The starting design is a nanobody that rests its CDR2 and CDR3 against the strands of a DUF5104 domain-containing protein from Eubacteriales, while its framework meets a neighboring helix and loop. All structures and binding effects here are computed estimates, which only experiments could confirm.

Target: MFSQNSKKDIEDINKQISSFFEFIDGDIQEYSGDCASSSENNNGNKRIELDGMYHISTSKNEYYLNFYMVYKADDVPSDIGLSKIEIATEQTVNRENFMWDTSENGIFVVRE

Starting nanobody: EVQLVESGGGLVQAGGSLRLSCVASGITIDGRPMAWYRQPPGNERDWVATITKSHTFYADSVKGRFTVSRDNAKNTLYLQMNSLEPEDTATYYCWDRRGNIWGQGTLVTVSS

Here is the predicted structure of the unmutated complex.
């Protein structure tokens, strides 16, 4: 679920969700990784973030997924719900010049 | 202010080993997703390895030869590189995804 990002409308988010599910091919057979919370308390202002990475094997392909979300941000409430989910095939992450895209919030399929 | 400073690069013969260090300041790296990238001469940066709270992930080209780790007491990220090949020649960078902060890089040259 995305934060209220005023730079995107509902149709753009729905398109990204559709692209994400269409990108995953086959049935999930195994996965490994974590999505772990971290927290800070800065003079009574709490920030809780969720981030991590997974390797996912399906019956047809292998994927890497990066995840980042802000669950609590007392200093910057507009960050709450800020999500960046990026998925790529194993082939894509192993290409020359591969970098995870960090430019915008949203659900992204990183293609060749 | 967040800074990442890499060190440990140098010239090594094929088949040799090196350990790179990335000393962080301004953040605590314990549990924080951190990554290594490399930039071969004349190319753009490639993903090498990622460490999350409890997992490590590697590009296929380095799997089994490289190990990412951290020493929380020294706030330092490491990349142990074994069985080095000439194709591993690159400037190596550590990266803090959450803050989108890069180090200055450390050059590794592997001669045949």
């Amino acid at each position: 679920m995305f934060s209220q990002n005023s730079k995107k409308d509902i149709e753009d988010i729905n398109k990204q969700i559709s692209s994400f599910f269409e990108f995953i091919d086959g049935d999930i057979q195994e996965y490994s990784g974590d999505c772990a919370s971290s927290s800070e308390n800065n003079n009574g202002n709490k920030r809780i973030e969720l981030d991590g990475m997974y390797h996912i094997s399906t019956s047809k392909n292998e994927y890497y997924l990066n995840f980042y979300m802000v669950y609590k941000a007392d200093d910057v409430p507009s960050d709450i719900g800020l999500s960046k989910i990026e998925i790529a095939t194993e082939q894509t992450v192993n290409r020359e010049n591969f970098m995870w895209d960090t430019s915008e919030n949203g659900i992204f399929v990183v293609r060749e | 202010e967040v800074q990442l400073v890499e060190s440990g690069g140098g010239l090594v013969q094929a088949g040799g080993s090196l350990r790179l260090s990335c000393v962080a300041s301004g953040i605590t790296i314990d549990g924080r997703p951190m990554a290594w990238y490399r930039q071969p001469p004349g190319n753009e940066r490639d993903w090498v390895a990622t460490i999350t709270k409890s997992h490590t992930f590697y590009a296929d080209s380095v799997k089994g030869r490289f190990t990412v780790s951290r020493d929380n007491a020294k706030n330092t990220l490491y990349l142990q590189m074994n069985s080095l090949e000439p194709e591993d020649t690159a400037t190596y960078y550590c990266w803090d995804r959450r803050g989108n902060i890069w180090g200055q890089g450390t050059l590794v040259t592997v001669s045949s």

Residues are numbered sequentially along each chain, without an antibody numbering scheme. The binder's CDR2 gathers around target D34, while its CDR3 brings arginines to acidic side chains. In the framework, binder W47 lies against target M53 and V93 and pairs its backbone with target F98. Mutations always refer to the binder, and each design is made from and compared with the incumbent, the best design so far.

## Design 1: K53R+S54R

Binder K53 rests on target A36, and its neighbor S54 hydrogen-bonds to target D34 through both backbone and side chain. How does K53R+S54R fare?

It ranks far lower than the starting design, and no reliable binding arrangement emerges. Arginine could in principle pair with an aspartate, but it may be too long to replace a serine so close to D34. This design alone cannot separate the two mutations.

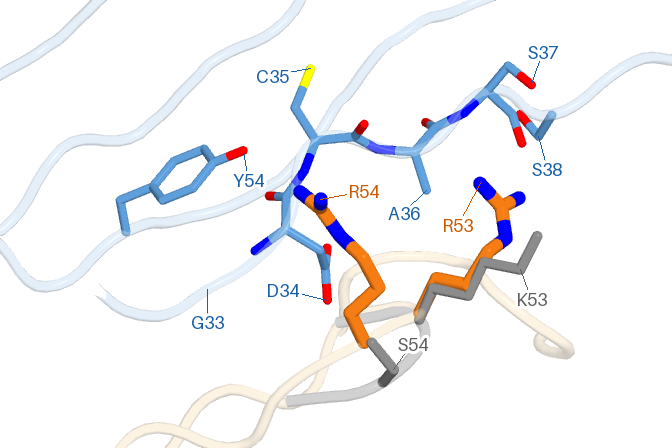
K53R+S54R overlaid on the incumbent's pose near target D34 and A36, with old side chains gray, new ones orange and target residues blue. Here and below, any dashes link polar atoms that lie close in one sampled model; a bond that most other predictions lack is treated as absent in the text.

## Design 2: H55K+F57L

Binder H55 hydrogen-bonds to target D34 and the backbone of G33. Binder F57 lies against the target's G33, M53, Y54, H55 and Y64. What follows from H55K+F57L?

Predicted affinity falls sharply, leaving the nanobody's placement uncertain. A flexible lysine may not reproduce the histidine's bonding geometry, and leucine covers less surface than phenylalanine. Either or both could be responsible.

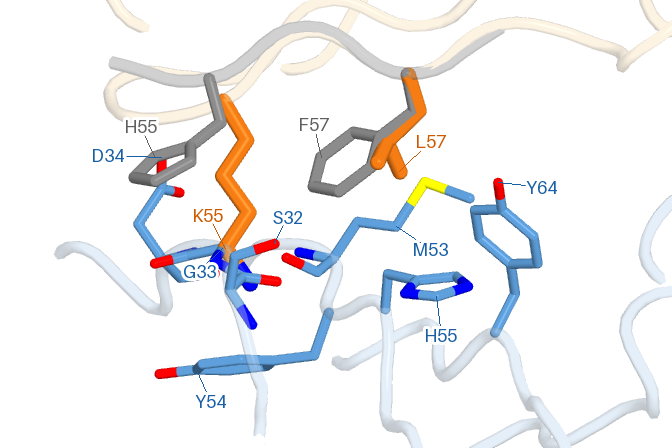
H55K+F57L overlaid on the incumbent's pose, with target G33, D34, M53, Y54 and Y64.

## Design 3: S54G+R98L

Binder S54 bonds to target D34. In CDR3, R98 forms salt bridges with target E49 and D51, hydrogen-bonds to S38 and leans on Y68. What is the effect of S54G+R98L?

The pair is predicted to be severely damaging, and the modelled complex is too uncertain to read. Glycine lacks the serine's hydroxyl and leucine lacks the arginine's charge, so polar links are probably lost at separate sites.

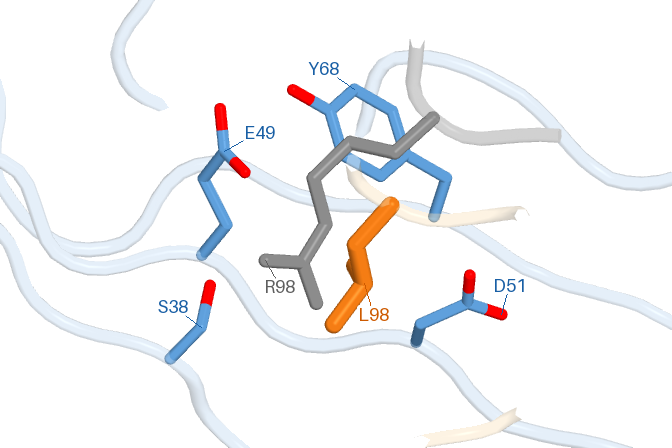
R98L beside target S38, E49, D51 and Y68.

## Design 4: S54R

Here S54R stands alone, placing a long, positive side chain where the binder's serine bonds to target D34. How does it compare with the incumbent?

It ranks far lower, with no dependable placement on the target. This mutation is therefore enough to account for design 1. The likely lesson is that a short hydroxyl reaches D34 at the right distance, and an opposite charge cannot substitute for that fit.

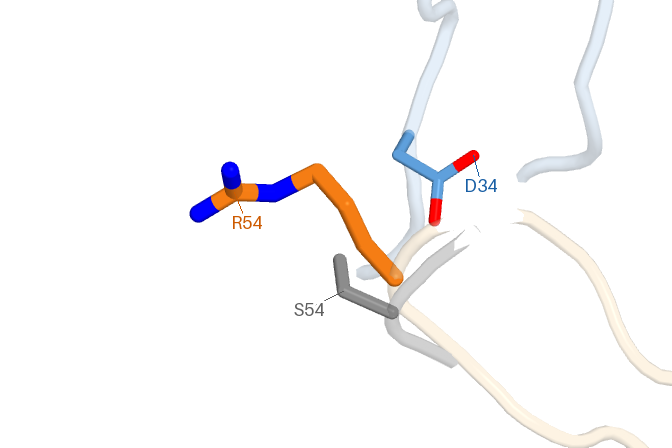
S54R overlaid on the incumbent's pose next to target D34.

## Design 5: R98Y

R98Y puts an aromatic ring and a hydroxyl where the binder's arginine meets target S38, E49, D51 and Y68. What happens to predicted affinity?

It falls steeply, and the new contacts cannot be assigned with confidence. Tyrosine can pack and donate a hydrogen bond, but it is neutral. The target's acidic groups are probably left without a compensating charge.

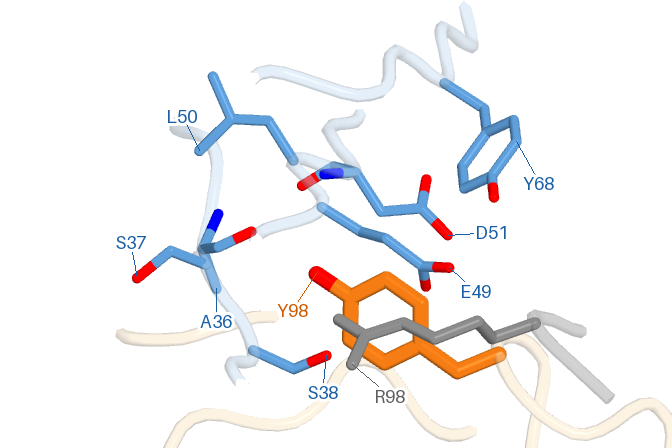
R98Y among target S38, E49, D51 and Y68.

## Design 6: K53R

On its own, K53R exchanges one positive side chain for another where the binder touches target A36. Does the ranking move?

The mutation is predicted to be tolerated, ranking about level with the starting design, which remains the incumbent. R53 gives up the packing on A36 and bonds to target D34 through its backbone, apparently an even trade. This supports S54R as the source of the loss in design 1.

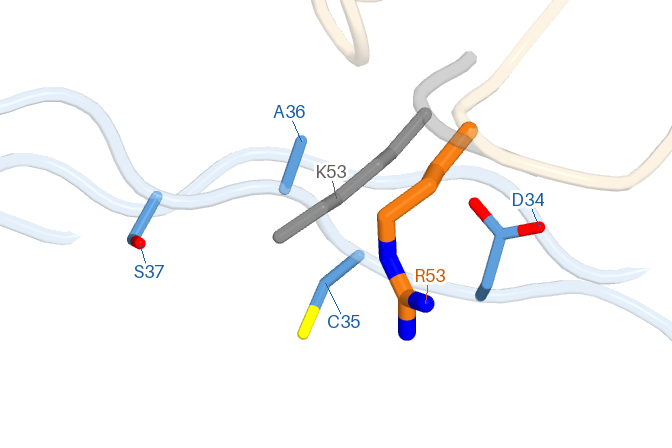
K53R near target D34, A36 and S37.

## Design 7: R98N

R98N offers a short, neutral amide in place of the binder arginine that bonds to target S38, E49 and D51. How is it received?

It is predicted to be strongly damaging, and no convincing complex results. Asparagine is polar but has neither arginine's reach nor its charge. Since the large tyrosine also ranks far lower, size alone is unlikely to be the explanation.

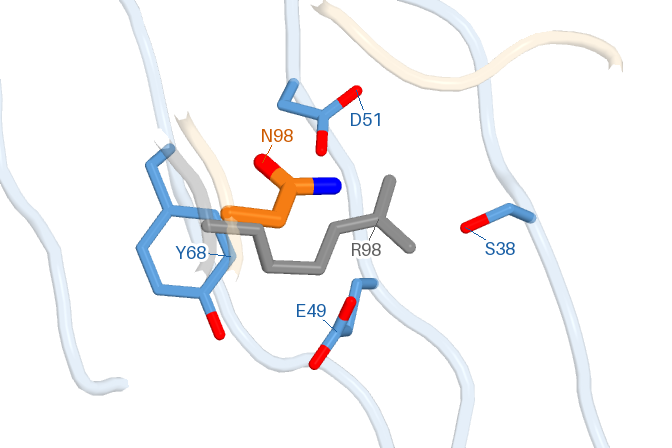
R98N overlaid on the incumbent's pose, with target S38, E49, D51 and Y68.

## Design 8: T52G

Binder T52 hydrogen-bonds to target D34 and sits against target G52. What does removing its side chain with T52G do?

The design ranks far below the incumbent, and its position on the target is unresolved. Glycine supplies neither hydroxyl nor packing, and may also loosen CDR2. Like S54, T52 appears to belong to a closely fitted set of donors around D34.

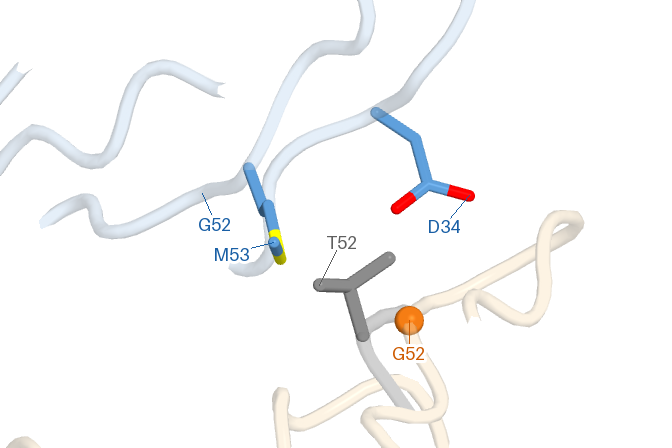
T52G beside target D34, G52 and M53.

## Design 9: H55L+R97Y

Binder H55 bonds to target G33 and D34, while binder R97 touches target N66 and forms a salt bridge with E86. Where does H55L+R97Y rank?

It ranks far lower, without a trustworthy model of the interface. Leucine's side chain cannot hydrogen-bond and tyrosine cannot keep a salt bridge. Both are plausible costs, and their shares are unknown.

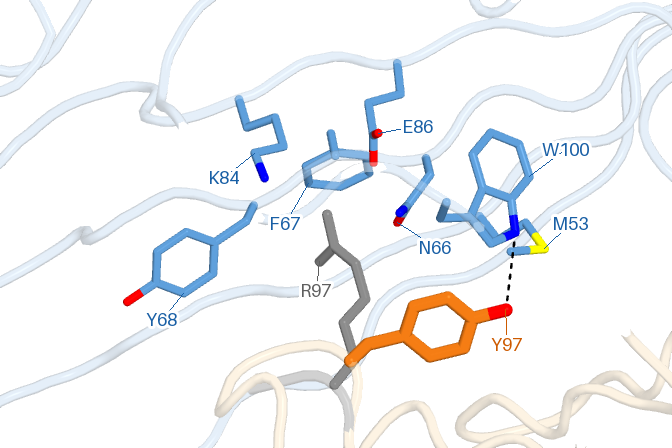
R97Y with target N66, F67, Y68 and E86.

## Design 10: H55Y+R97S

H55Y+R97S puts a larger ring at the binder's contact with target G33 and D34, and a small hydroxyl at its contact with N66 and E86. What is the outcome?

Predicted affinity drops heavily, and the binding mode is again unclear. Tyrosine presents its donor farther out than histidine, while serine is probably too short to reach E86. Every H55 replacement has come with another mutation, so the case for histidine is only suggestive.

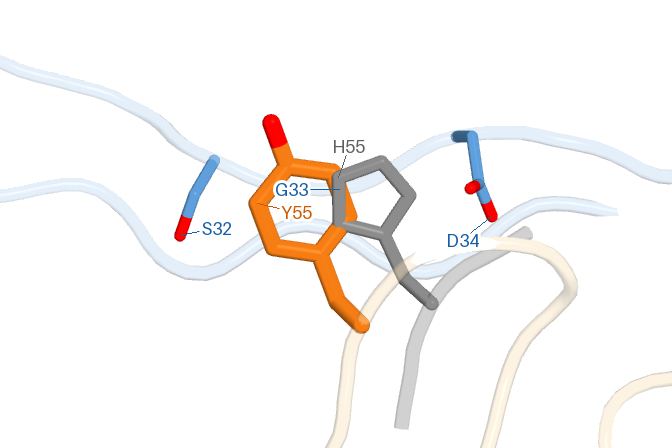
H55Y next to target S32, G33 and D34.

## Design 11: K53H+R98L

K53H+R98L replaces the binder lysine on target A36 and the arginine facing target E49 and D51. How does this combination perform?

It is predicted to be very damaging, with no well-defined placement. Losing the charge at binder position 98 could suffice, given the tyrosine and asparagine results. Little can thus be concluded about histidine at position 53.

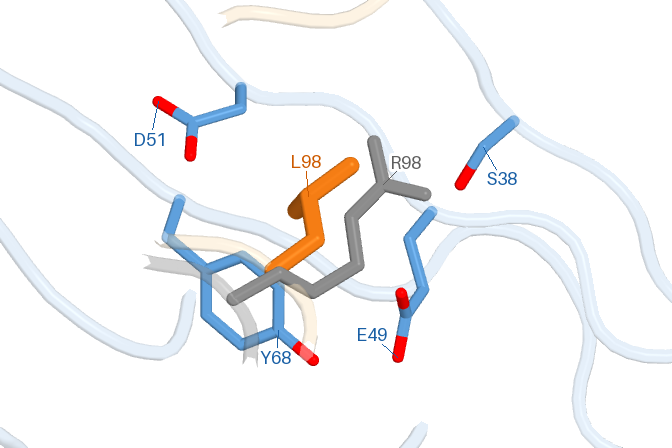
R98L facing target S38, E49, D51 and Y68.

## Design 12: T52E+Y58I

Binder T52 donates a hydrogen bond to target D34, whereas binder Y58 only grazes target Y64. What comes of T52E+Y58I?

The design ranks far lower and yields no credible complex. Glutamate removes the hydroxyl, as glycine did, and brings negative charge near target D34 and D51. That makes T52E the likelier cause, although Y58I is not tested separately.

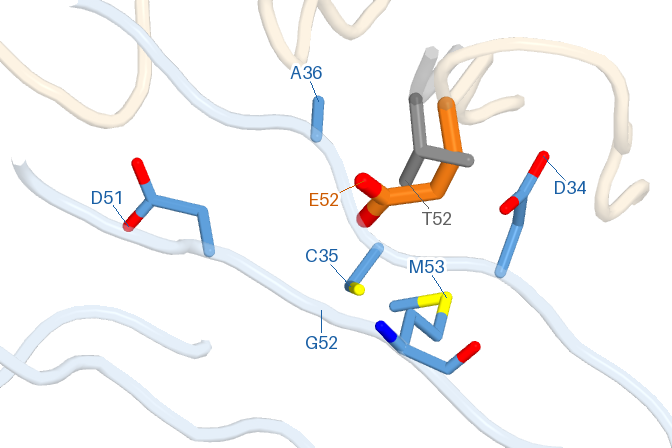
T52E near target D34, D51 and G52.

## Design 13: S54R+R97K

S54R+R97K changes the binder serine at target D34 and puts lysine in place of the arginine at target N66 and E86. What is predicted?

Affinity is predicted to fall greatly, and the contacts cannot be read reliably. S54R causes a large loss by itself, so whether lysine can serve at binder position 97 remains open.

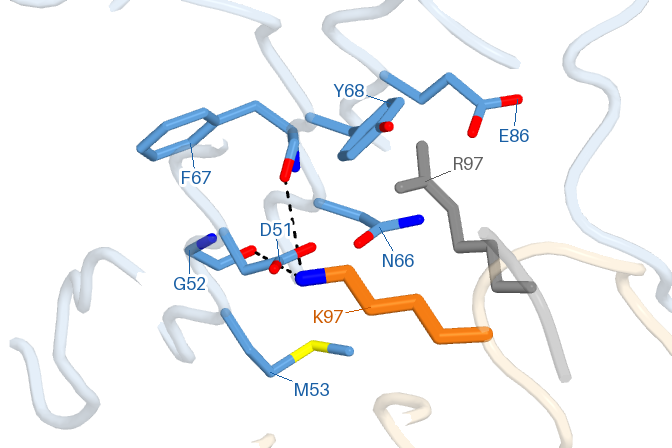
R97K among target N66, Y68 and E86.

## Design 14: P33F

In CDR1, binder P33 touches only target D51. How does P33F, which installs a large aromatic ring, change the ranking?

It is predicted to be strongly advantageous and becomes the new incumbent. F33 keeps the contact with D51 and extends over target G52, M53 and N66, while binder R97 gains a hydrogen bond to N66. The ring probably fills space that proline left open, since the target's glycine leaves room for it and the methionine offers a nonpolar surface.

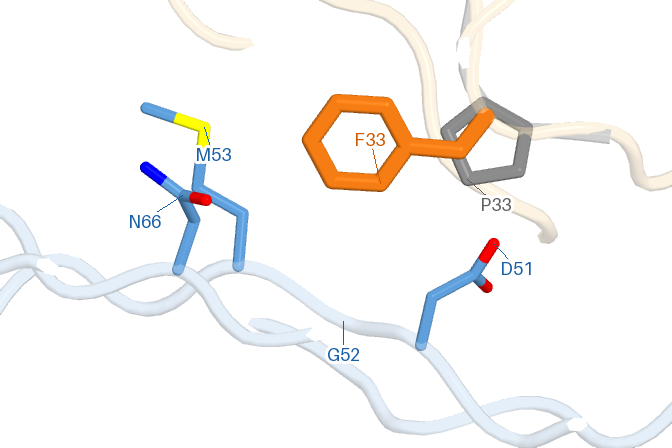
P33F against target D51, G52, M53 and N66.

## Design 15: K53R+Y58W

With F33 in place, binder K53 rests on target A36 and Y58 brushes target Y64. What does adding K53R+Y58W do?

The design ranks higher and takes over as the incumbent. R53 keeps the packing on A36 and adds a hydrogen bond to the backbone of target S37, while W58 still only brushes Y64. Binder R98 trades its salt bridge with target D51 for one with E40.

The new backbone bond may help, but K53R alone made no clear difference in the starting design, and the contacts show no benefit from tryptophan. The gain can be credited only to the pair in this background.

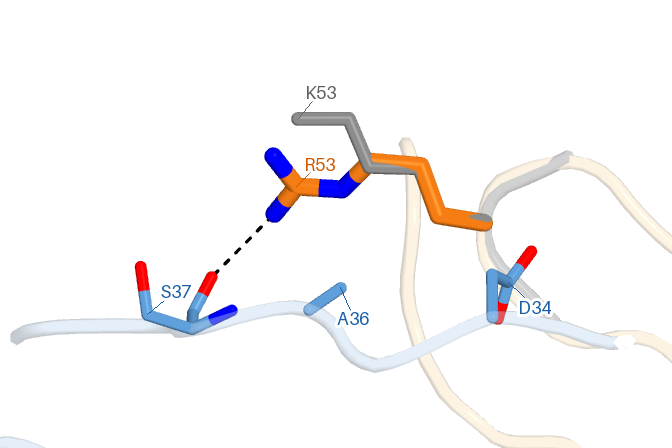
K53R beside target D34, A36 and S37.

## Design 16: R98F

The incumbent's R98 now forms salt bridges with target E40 and E49 and hydrogen-bonds to S38. How does R98F fare in this setting?

Predicted affinity falls sharply, so the incumbent stays. F98 of the binder lies against target S38, E40 and E49 but makes none of the polar bonds. Binder R97 gains a salt bridge with target D51, yet binder H55 loses its hydrogen bonds to D34 and R53 its packing on A36. As with the other neutral replacements, covering this acidic patch seems a poor substitute for balancing its charge.

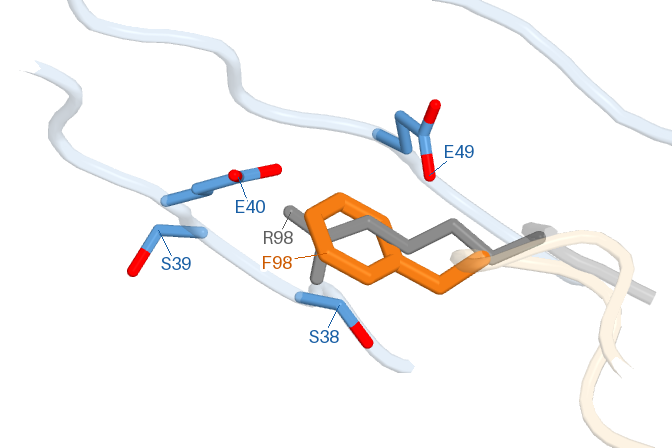
R98F against target S38, E40 and E49.

## What this target wants

The best design overall is design 15, carrying P33F+K53R+Y58W. It ranks far higher than the start, and its predicted interface is moderately confident.

Final nanobody: EVQLVESGGGLVQAGGSLRLSCVASGITIDGRFMAWYRQPPGNERDWVATITRSHTFWADSVKGRFTVSRDNAKNTLYLQMNSLEPEDTATYYCWDRRGNIWGQGTLVTVSS

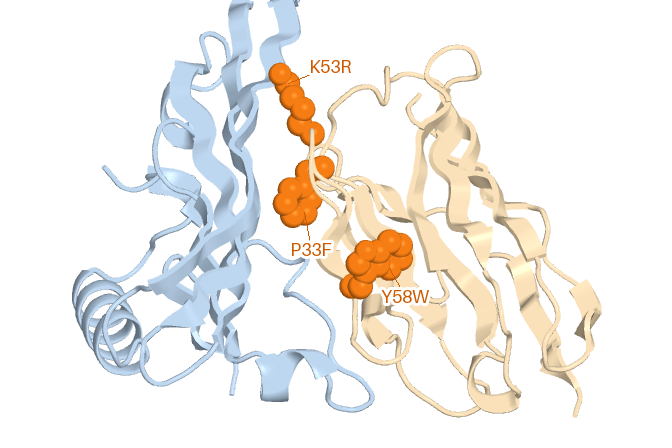
The final complex, with the target pale blue, the binder pale orange and the side chains of P33F+K53R+Y58W as orange spheres.

The predictions favor compact hydrogen-bond donors around target D34, namely binder T52 and S54 and, on less direct evidence, H55. They also favor arginine at binder position 98, facing target S38, E40 and E49. The clearest gain comes from phenylalanine at binder position 33, over target D51, G52 and M53. Position 53 accepts lysine or arginine, and arginine is favored together with W58 once F33 is present.

Binder F57 and R97 contact the target's strands, but neither was changed alone, so keeping them is a cautious choice. The framework contacts, including binder W47 against target M53, V93 and F98, remain in the final model and were never varied.

The predictions argue against a neutral residue at binder position 98, arginine at 54, and glycine or, less certainly, an acid at 52. They favor preserving the polar anchors and adding aromatic packing where the target has room for it.